Nanobody design against a dinitrogenase iron-molybdenum cofactor biosynthesis protein

Target, from Thermodesulfobacteriota (possibly one domain of the protein): MTRKTIAVPSMHPGGLDAMRAGHFGHCDVFTLVSVENNEIKDITIVENPPHTQGGCIGPVNTLYSNGAHALIVGGIGMRPLMGFRQYGIDVYYGPQGETVREVVDLLLRGELELIGDHQVCGGGGRMM

Starting nanobody (VHH): EVQLVESGGGLVQPGGSLRLSCAASGRTSSITMMGWFRQAPGQEREFVALILLPVGMTDYSDSAKGRFTISRDNAKNTVYLQMNSLKPEDTGVYFCAAVLPGESEYDYWGQGTQVTVSS

Structure prediction before any mutation:
Amino acid sequence: MTRKTIAVPSMHPGGLDAMRAGHFGHCDVFTLVSVENNEIKDITIVENPPHTQGGCIGPVNTLYSNGAHALIVGGIGMRPLMGFRQYGIDVYYGPQGETVREVVDLLLRGELELIGDHQVCGGGGRMM
Amino acid sequence: EVQLVESGGGLVQPGGSLRLSCAASGRTSSITMMGWFRQAPGQEREFVALILLPVGMTDYSDSAKGRFTISRDNAKNTVYLQMNSLKPEDTGVYFCAAVLPGESEYDYWGQGTQVTVSS
């Protein structure tokens, strides 16, 4: 099994025990979780830049330039989703789970699916 | 590591056009995103446009959308801002900025170029 980096939009301060942000655009930071052999190996916290500095697609660059392979969201706008798809970053729909650890565990158990177009823009709130 | 130099500013009448250039030098192959920002006297610096360099995807502020176009020339390590239908409200210093891998914010900024739209 290969090592993968999974991004989870999170509330300050981030980390595995932090509350996740349910919507992509409503987060203080991104928790980047390194996973190998279905085990969490490491975490890194990356700041989410203000929208005034990157519009709605700036965070797509943030995750790309920090090596994310996948993202777990409760909601996301169509334009960021298109950006992630162009980069080959998988976006999983994970509306359940309150902490970063909980939602990553759901992904590792195979309980999350890739987000579909019908889950965009109206499914998660006032995001991007 | 990276140096950014803006050019192309000047004085123009309302309704006119200007094309700004931002030449990047140094570790330019590492840049993942470039953007344009502007600052009027007494105002905070505000986002104007950005481009994701690997994929070419762009985004604009509401005030720029429909009038401004960001583009790139990878052979020259240069990003452009074509500004059409200029208004007095567009007056300010325009800054180019860049993001490198491992960063979440614009880490490199040019010194700016003045754009003045005056009747």

The site centers on a helical stretch of the target from I57 to N66, with Q53 and a G54-G55-C56 loop just before it and a second helical stretch from R79 to Y87. The binder's CDR2 lays hydrophobic side chains against target I57, Y64 and Y87, and its D59 forms a salt bridge with target R79. CDR1 meets target N61 and S65, while CDR3 and the framework reach target Q53, with CDR3 also contacting T62 and S65.

All structures and binding outcomes here come from computation, not measurement. Residues are numbered sequentially along each chain, without an antibody numbering scheme. Substitutions are always in the binder, and each round starts from the running best.

Round 1. Per the model, P101->W probably enhances recognition of the target by a large margin. The CDR3 proline only grazes target S65, whereas tryptophan lies against target Y64, S65 and G67. Binder S104 also gains a hydrogen bond to target N66. A larger hydrophobic side chain plausibly covers the end of this helix better, and removing proline may let the loop settle differently. W101 is carried forward.

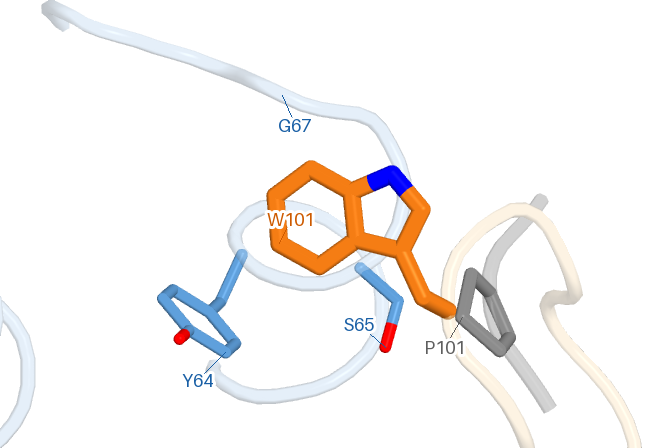
P101->W beside target Y64, S65 and G67, with the old side chain in gray, the new one in orange and target residues in blue. Dashes in these pictures mark polar contacts in a single prediction; the text goes by what most predictions agree on, which may be fewer bonds.

Round 2. The binder carrying Y106->H is predicted to underperform the running best. In CDR3, Y106 by now only brushes target Q53, and histidine makes no lasting contact. Elsewhere, binder T32 trades its hydrogen bond to target S65 for packing, and new hydrogen bonds link the T32 backbone to target Y87 and binder W101 to the target Y64 backbone. These shifts suggest that the larger ring helps position the binder. Y106 stays.

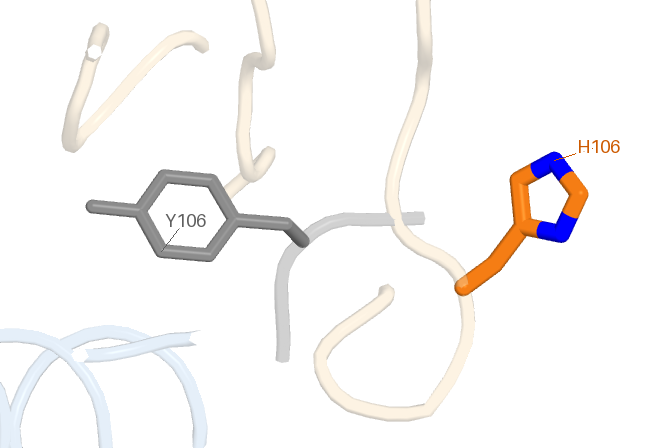
Y106->H, with the old binder laid onto the new pose and no target residue near enough to draw.

Round 3. The L100->F variant's predicted affinity is maintained. Leucine and phenylalanine both make only glancing contact with target S65, so this CDR3 position seems to offer little surface for a bigger side chain to cover. L100 stays.

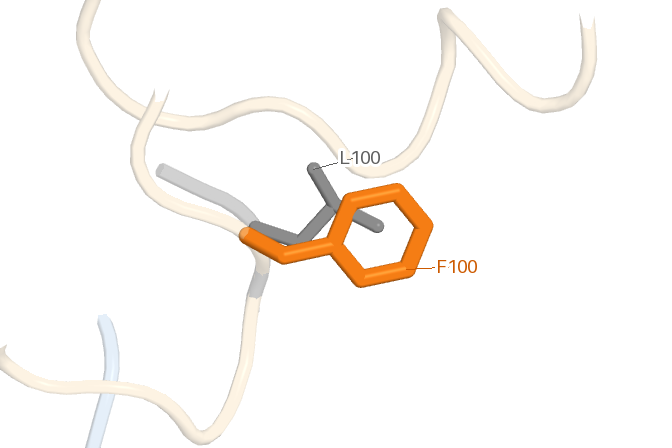
L100->F, with no target residue close enough to appear.

Round 4. What V55->I does to modelled binding, relative to the running best, is improve it. The CDR2 valine rests against target Q86 and Y87, and isoleucine keeps both while also reaching G83. Glycine leaves room on a helix surface, and the extra methylene probably helps fill it. I55 is carried forward.

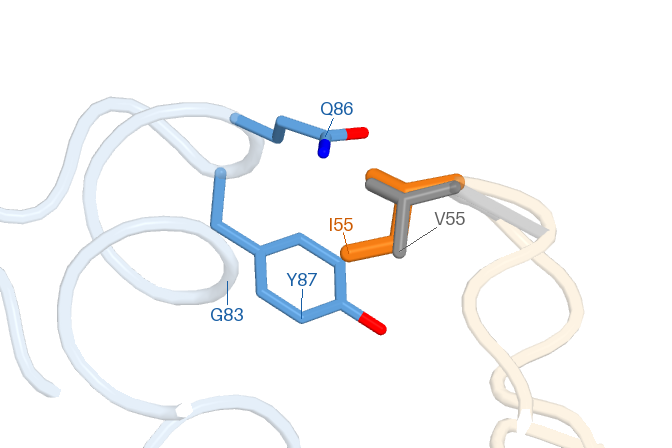
V55->I against target G83, Q86 and Y87.

Round 5. In silico, the affinity of the L50->S/V99->P/E103->K/Y106->Q variant declines relative to the running best. In CDR2, serine gives up leucine's packing against target G54 and I57 for a hydrogen bond to the G54 backbone. In CDR3, P99 stays marginal, K103 bonds to the target S65 backbone, and Q106 has no persistent partner. Binder M33 gains contact with target I57 and G58, but W101 loses target Y64 and G67, and G102 loses its backbone bond to target S65. The new polar contacts may not repay the lost packing, though no single substitution can be blamed. None is kept.

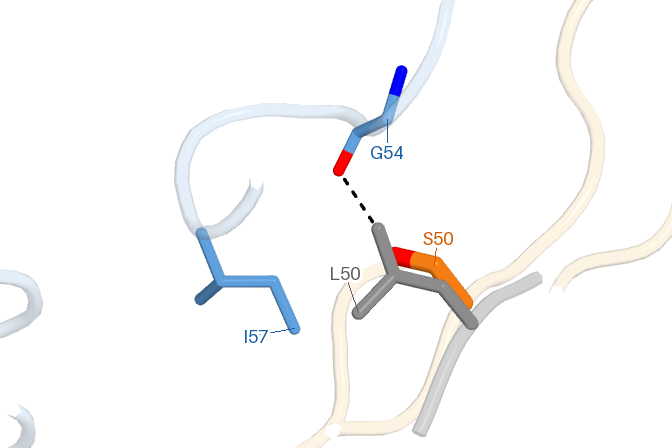
L50->S next to target G54 and I57.

Round 6. Per the model, M33->E/I55->V/W101->P/E103->K probably impairs recognition severely. No reliable bound structure emerges, so the new contacts are unknown. The set undoes the gains of rounds 1 and 4, puts a charge where CDR1's M33 leaned on target N61, and reverses a peripheral CDR3 charge. The reversions likely contribute, but their share cannot be separated. The running best stands.

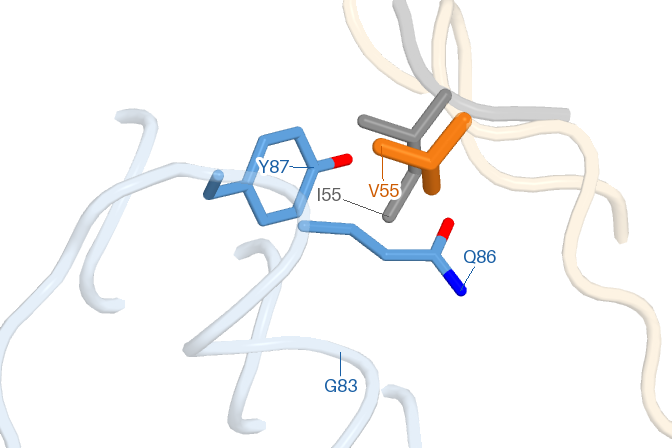
I55->V with target G83, Q86 and Y87.

Round 7. With L52->P, the binder is expected to fall far short of the running best. This CDR2 leucine sits against target I57, V60 and N61, and proline retains only I57. Binder T32 also loses target Y64, and S104 its bond to target N66, although binder M33 gains target G58 and the E103 backbone bonds to target N66. Proline probably leaves a hydrophobic patch underfilled and may distort the loop. L52 stays.

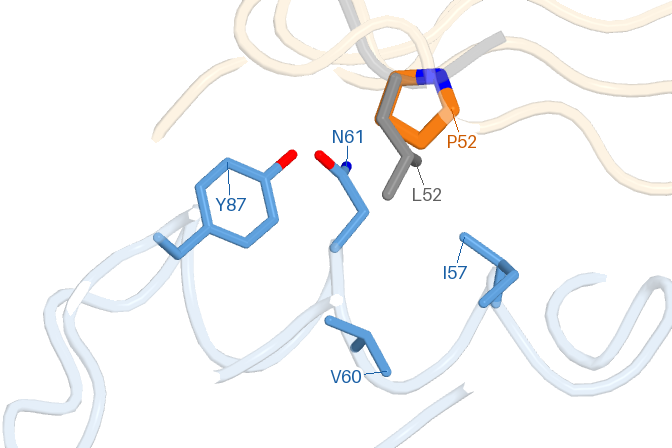
L52->P among target I57, V60, N61 and Y87.

Round 8. The computed affinity of the T32->Q/P54->Y/I55->E/M57->I variant decreases sharply. Its placement on the target is too uncertain to read contacts from. All the replaced residues had partners: binder T32 with target N61 and Y64, P54 with target Y64 and Y87, I55 with target G83, Q86 and Y87, and M57 with target I57, R79 and G83. Crowding, or a charge on a nonpolar surface, could be responsible. None is kept.

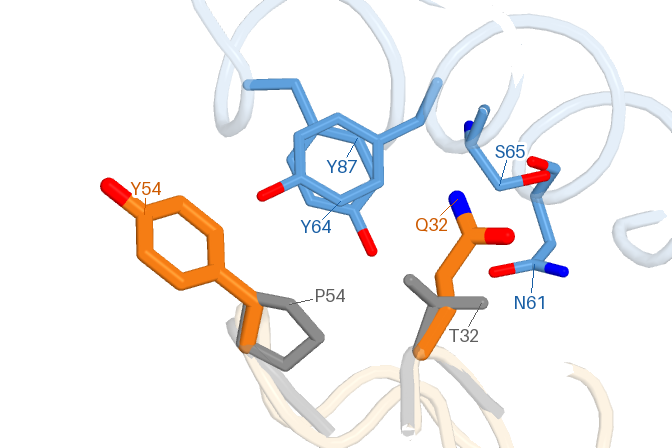
T32->Q and P54->Y near target N61, Y64, S65 and Y87, with the variant laid onto the earlier design's pose.

Round 9. What P54->V does to predicted binding is essentially nothing. Both residues nestle against target Y64 and Y87, which suggests that a compact nonpolar side chain is enough at this CDR2 position and proline's rigidity is dispensable. The running best keeps P54.

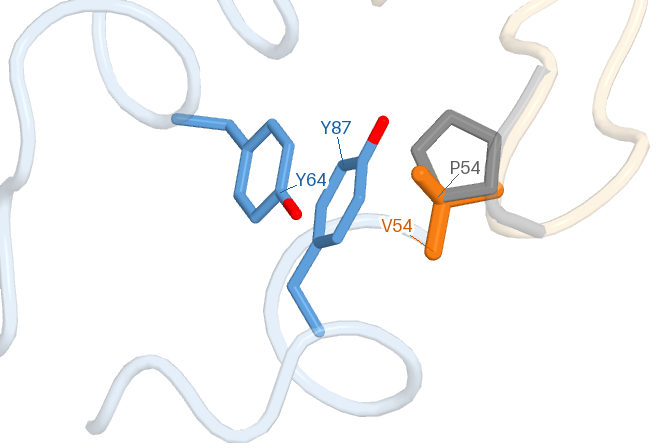
P54->V against target Y64 and Y87.

Round 10. In silico, the Y106->T variant's affinity falls below that of the running best. Threonine loses tyrosine's faint contact with target Q53. The binder also shifts: P54 leaves target Y64 and Y87, the T32 and L53 backbones bond to target Y87, and W101 bonds to the target Y64 backbone. As in round 2, a smaller residue here changes distant contacts, pointing to an indirect structural role. Y106 stays.

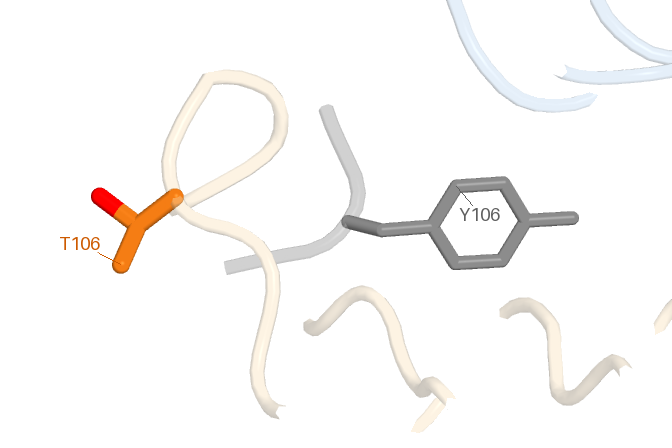
Y106->T, with the old binder laid onto the new pose and no target residue within drawing range.

Round 11. Per the model, I55->Y/D59->M/W101->S/S104->I probably weakens recognition greatly. The complex cannot be modelled with confidence. Methionine cannot reproduce CDR2 D59's salt bridge with target R79 or its hydrogen bond to the target C56 backbone, and isoleucine lacks the hydroxyl that S104 offers target N66. Position 101 also loses its bulk, while position 55 gains a ring. Any of these could matter, and none is kept.

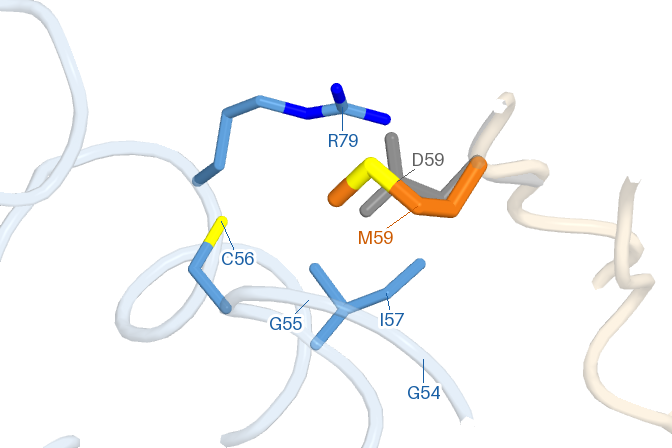
D59->M near target G54, G55, C56, I57 and R79.

Round 12. The binder carrying P54->V/E103->Y/E105->F/Y106->F is predicted to outperform the running best. V54 keeps target Y64 and Y87, Y103 still only skims target S65 and N66, and F106 skims target Q53. The clearest change is at CDR3 position 105, where glutamate hardly met the target and phenylalanine lies against target E47 and P49. Binder S104 also gains target P49, while framework F47 loses target Q53 and G54. An aromatic ring suits a proline surface, and removing glutamate may ease repulsion from target E47. P54->V alone was neutral, so the gain probably comes from CDR3, but no substitution there is isolated. All four are carried forward.

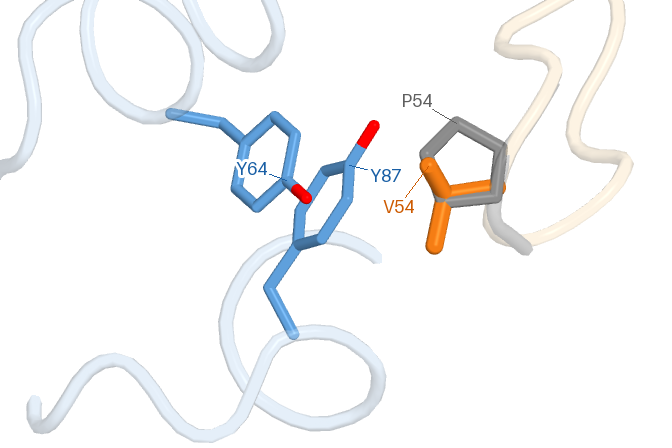
P54->V beside target Y64 and Y87.

Round 13. The M33->T variant's predicted affinity decreases. In CDR1, methionine's packing against target N61 gives way to a hydrogen bond with the same residue, and binder S104 loses its bond to target N66. The long nonpolar side chain probably fills this space better than a short polar one. M33 stays.

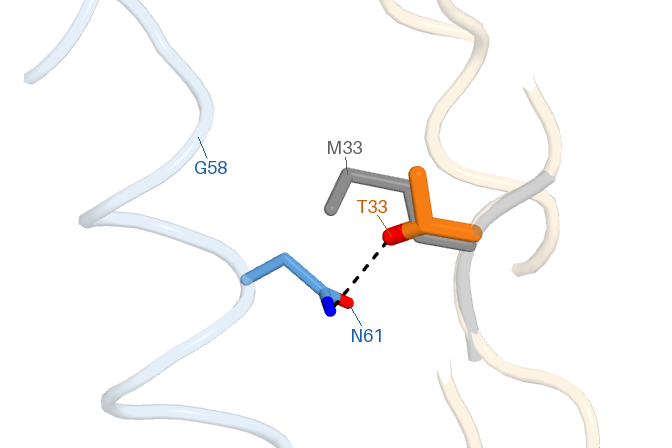
M33->T near target G58 and N61.

Round 14. What I55->D does to computed binding is reduce it drastically. No dependable pose remains to inspect. Isoleucine covered target G83, Q86 and Y87, where a short, charged aspartate would likely shed water without finding a compensating partner. I55 stays.

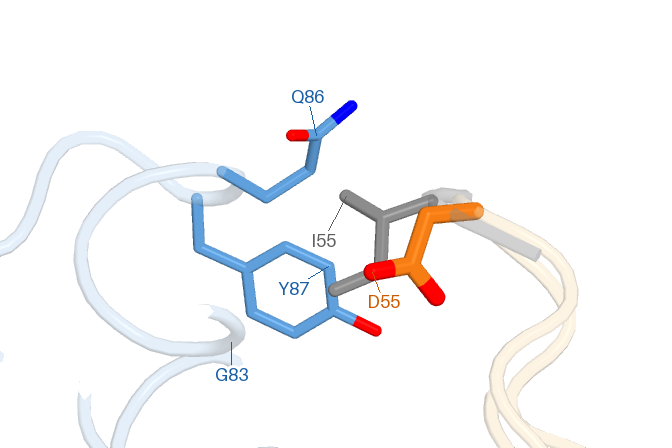
I55->D with target G83, Q86 and Y87.

Round 15. In silico, the T32->Q variant's affinity drops far below that of the running best. The CDR1 threonine hydrogen-bonds to target N61 and S65 and rests against Y64, whereas glutamine only grazes them. In CDR2, L52 loses target Y87, V54 loses target Y64, and M57 loses target M82. New bonds from binder G102 to target S65 and from binder S104 to the target E47 backbone do not make up for this. Glutamine is probably too long for the spot and displaces the neighboring loop. T32 stays.

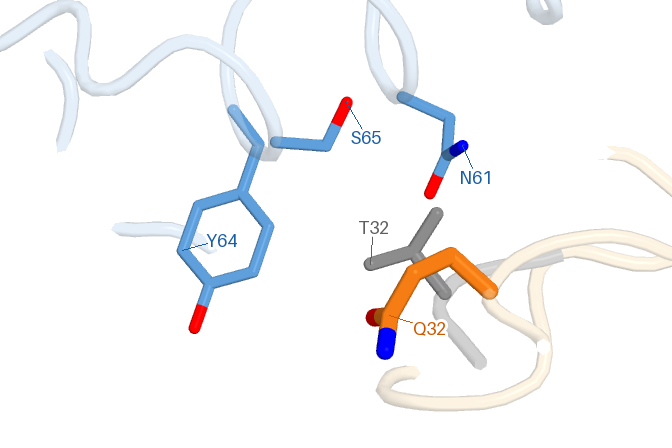
T32->Q facing target N61, Y64 and S65.

Round 16. Per the model, W101->L probably leaves recognition intact. Leucine keeps target S65 but not Y64 or G67. The backbones of binder L100, G102 and Y103 gain hydrogen bonds to target S65, while binder T32 loses its own. These bonds may offset the smaller footprint, suggesting that round 1's gain does not require an aromatic ring. W101 stays.

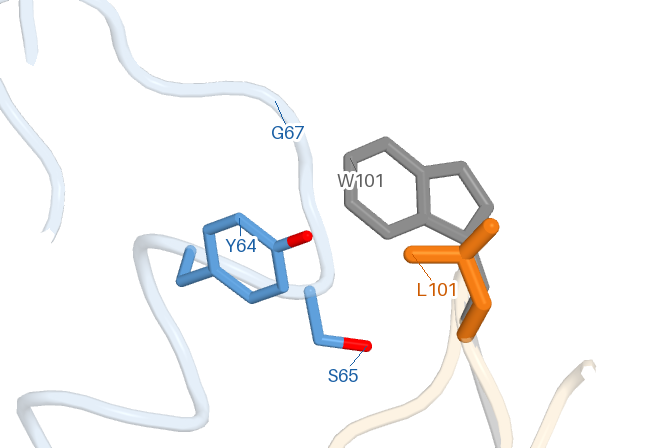
W101->L beside target Y64, S65 and G67.

Round 17. With V99->L, the binder is expected to underperform the running best. Both CDR3 residues lie at the fringe of target N61 and S65, with leucine also brushing T62. The losses are elsewhere: binder T32 from target Y64, L52 from target V60, and M57 from target M82. Valine may fit the base of the loop in a way that keeps the other CDRs seated. V99 stays.

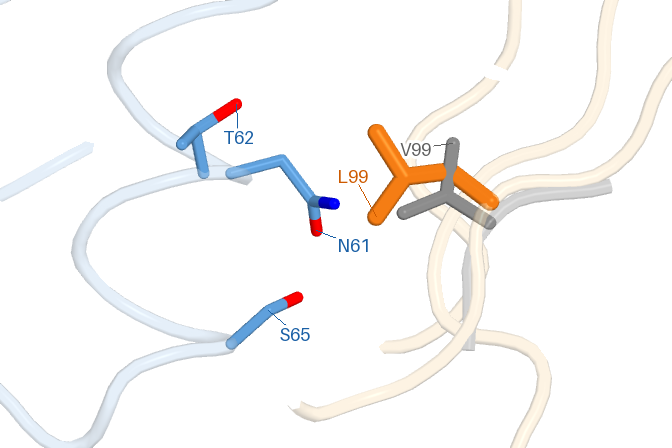
V99->L near target N61, T62 and S65.

Round 18. The modelled affinity of the L100->Y/S104->N/F105->I/F106->S variant decreases steeply. Y100 remains peripheral, N104 exchanges serine's bond to target N66 and packing against P49 for loose contacts, I105 keeps target P49 but loses E47, and S106 has no stable partner. Binder T32 trades its bond to target S65 for packing, and L52 loses target V60, although binder F47 regains target G54 and the Y103 backbone bonds to target S65. The result fits a loosened CDR3, without identifying which substitution is responsible. None is kept.

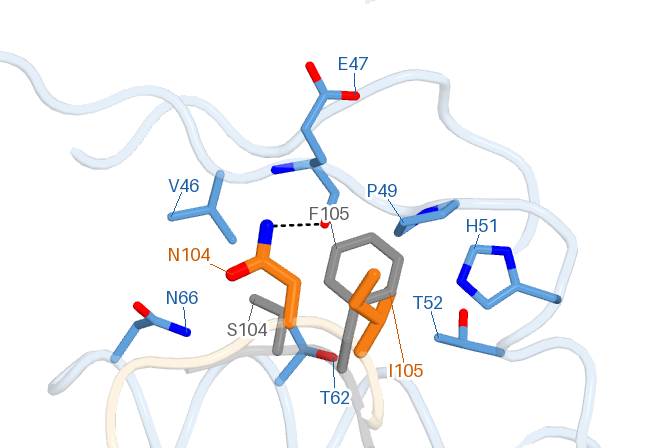
S104->N and F105->I near target V46, E47, P49, H51, T52, T62 and N66.

The best design overall is that of round 12, carrying P54->V/V55->I/P101->W/E103->Y/E105->F/Y106->F. It is predicted to bind far better than the start, with a confidently modelled interface.

Final nanobody: EVQLVESGGGLVQPGGSLRLSCAASGRTSSITMMGWFRQAPGQEREFVALILLVIGMTDYSDSAKGRFTISRDNAKNTVYLQMNSLKPEDTGVYFCAAVLWGYSFFDYWGQGTQVTVSS

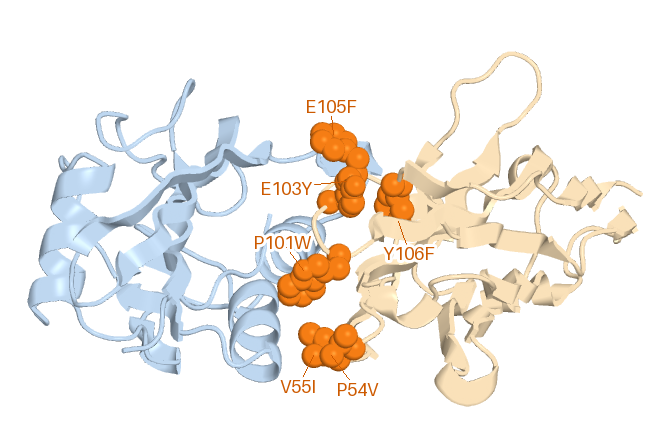
The whole final complex, with the target in pale blue, the binder in pale orange and side chains that differ from the start as orange spheres.

The predictions favor a hydrophobic CDR2 spread over the target's helices: leucine at 52 against target I57, V60, N61 and Y87, proline or valine at 54 against target Y64 and Y87, and isoleucine at 55 against target G83, Q86 and Y87. Binder L50 and M57 extend this surface, and D59 pairs with target R79, though these were only changed in combinations. In CDR1, the predictions favor threonine at 32, bonding to target N61 and S65, with methionine beside it at 33.

In CDR3, they favor valine at 99 and a sizable hydrophobic residue, tryptophan or leucine, at 101 over target S65. The best design also has serine at 104 bonding to target N66, phenylalanine at 105 against target E47 and P49, and a six-membered aromatic ring at 106, which seems to matter despite little direct contact. Position 100 accepts leucine or phenylalanine.

The predictions argue against proline at 52 or 101, an acidic residue at 55, glutamine at 32, leucine at 99 and smaller polar residues at 106. They also discourage giving up nonpolar packing for a new hydrogen bond, as at position 33.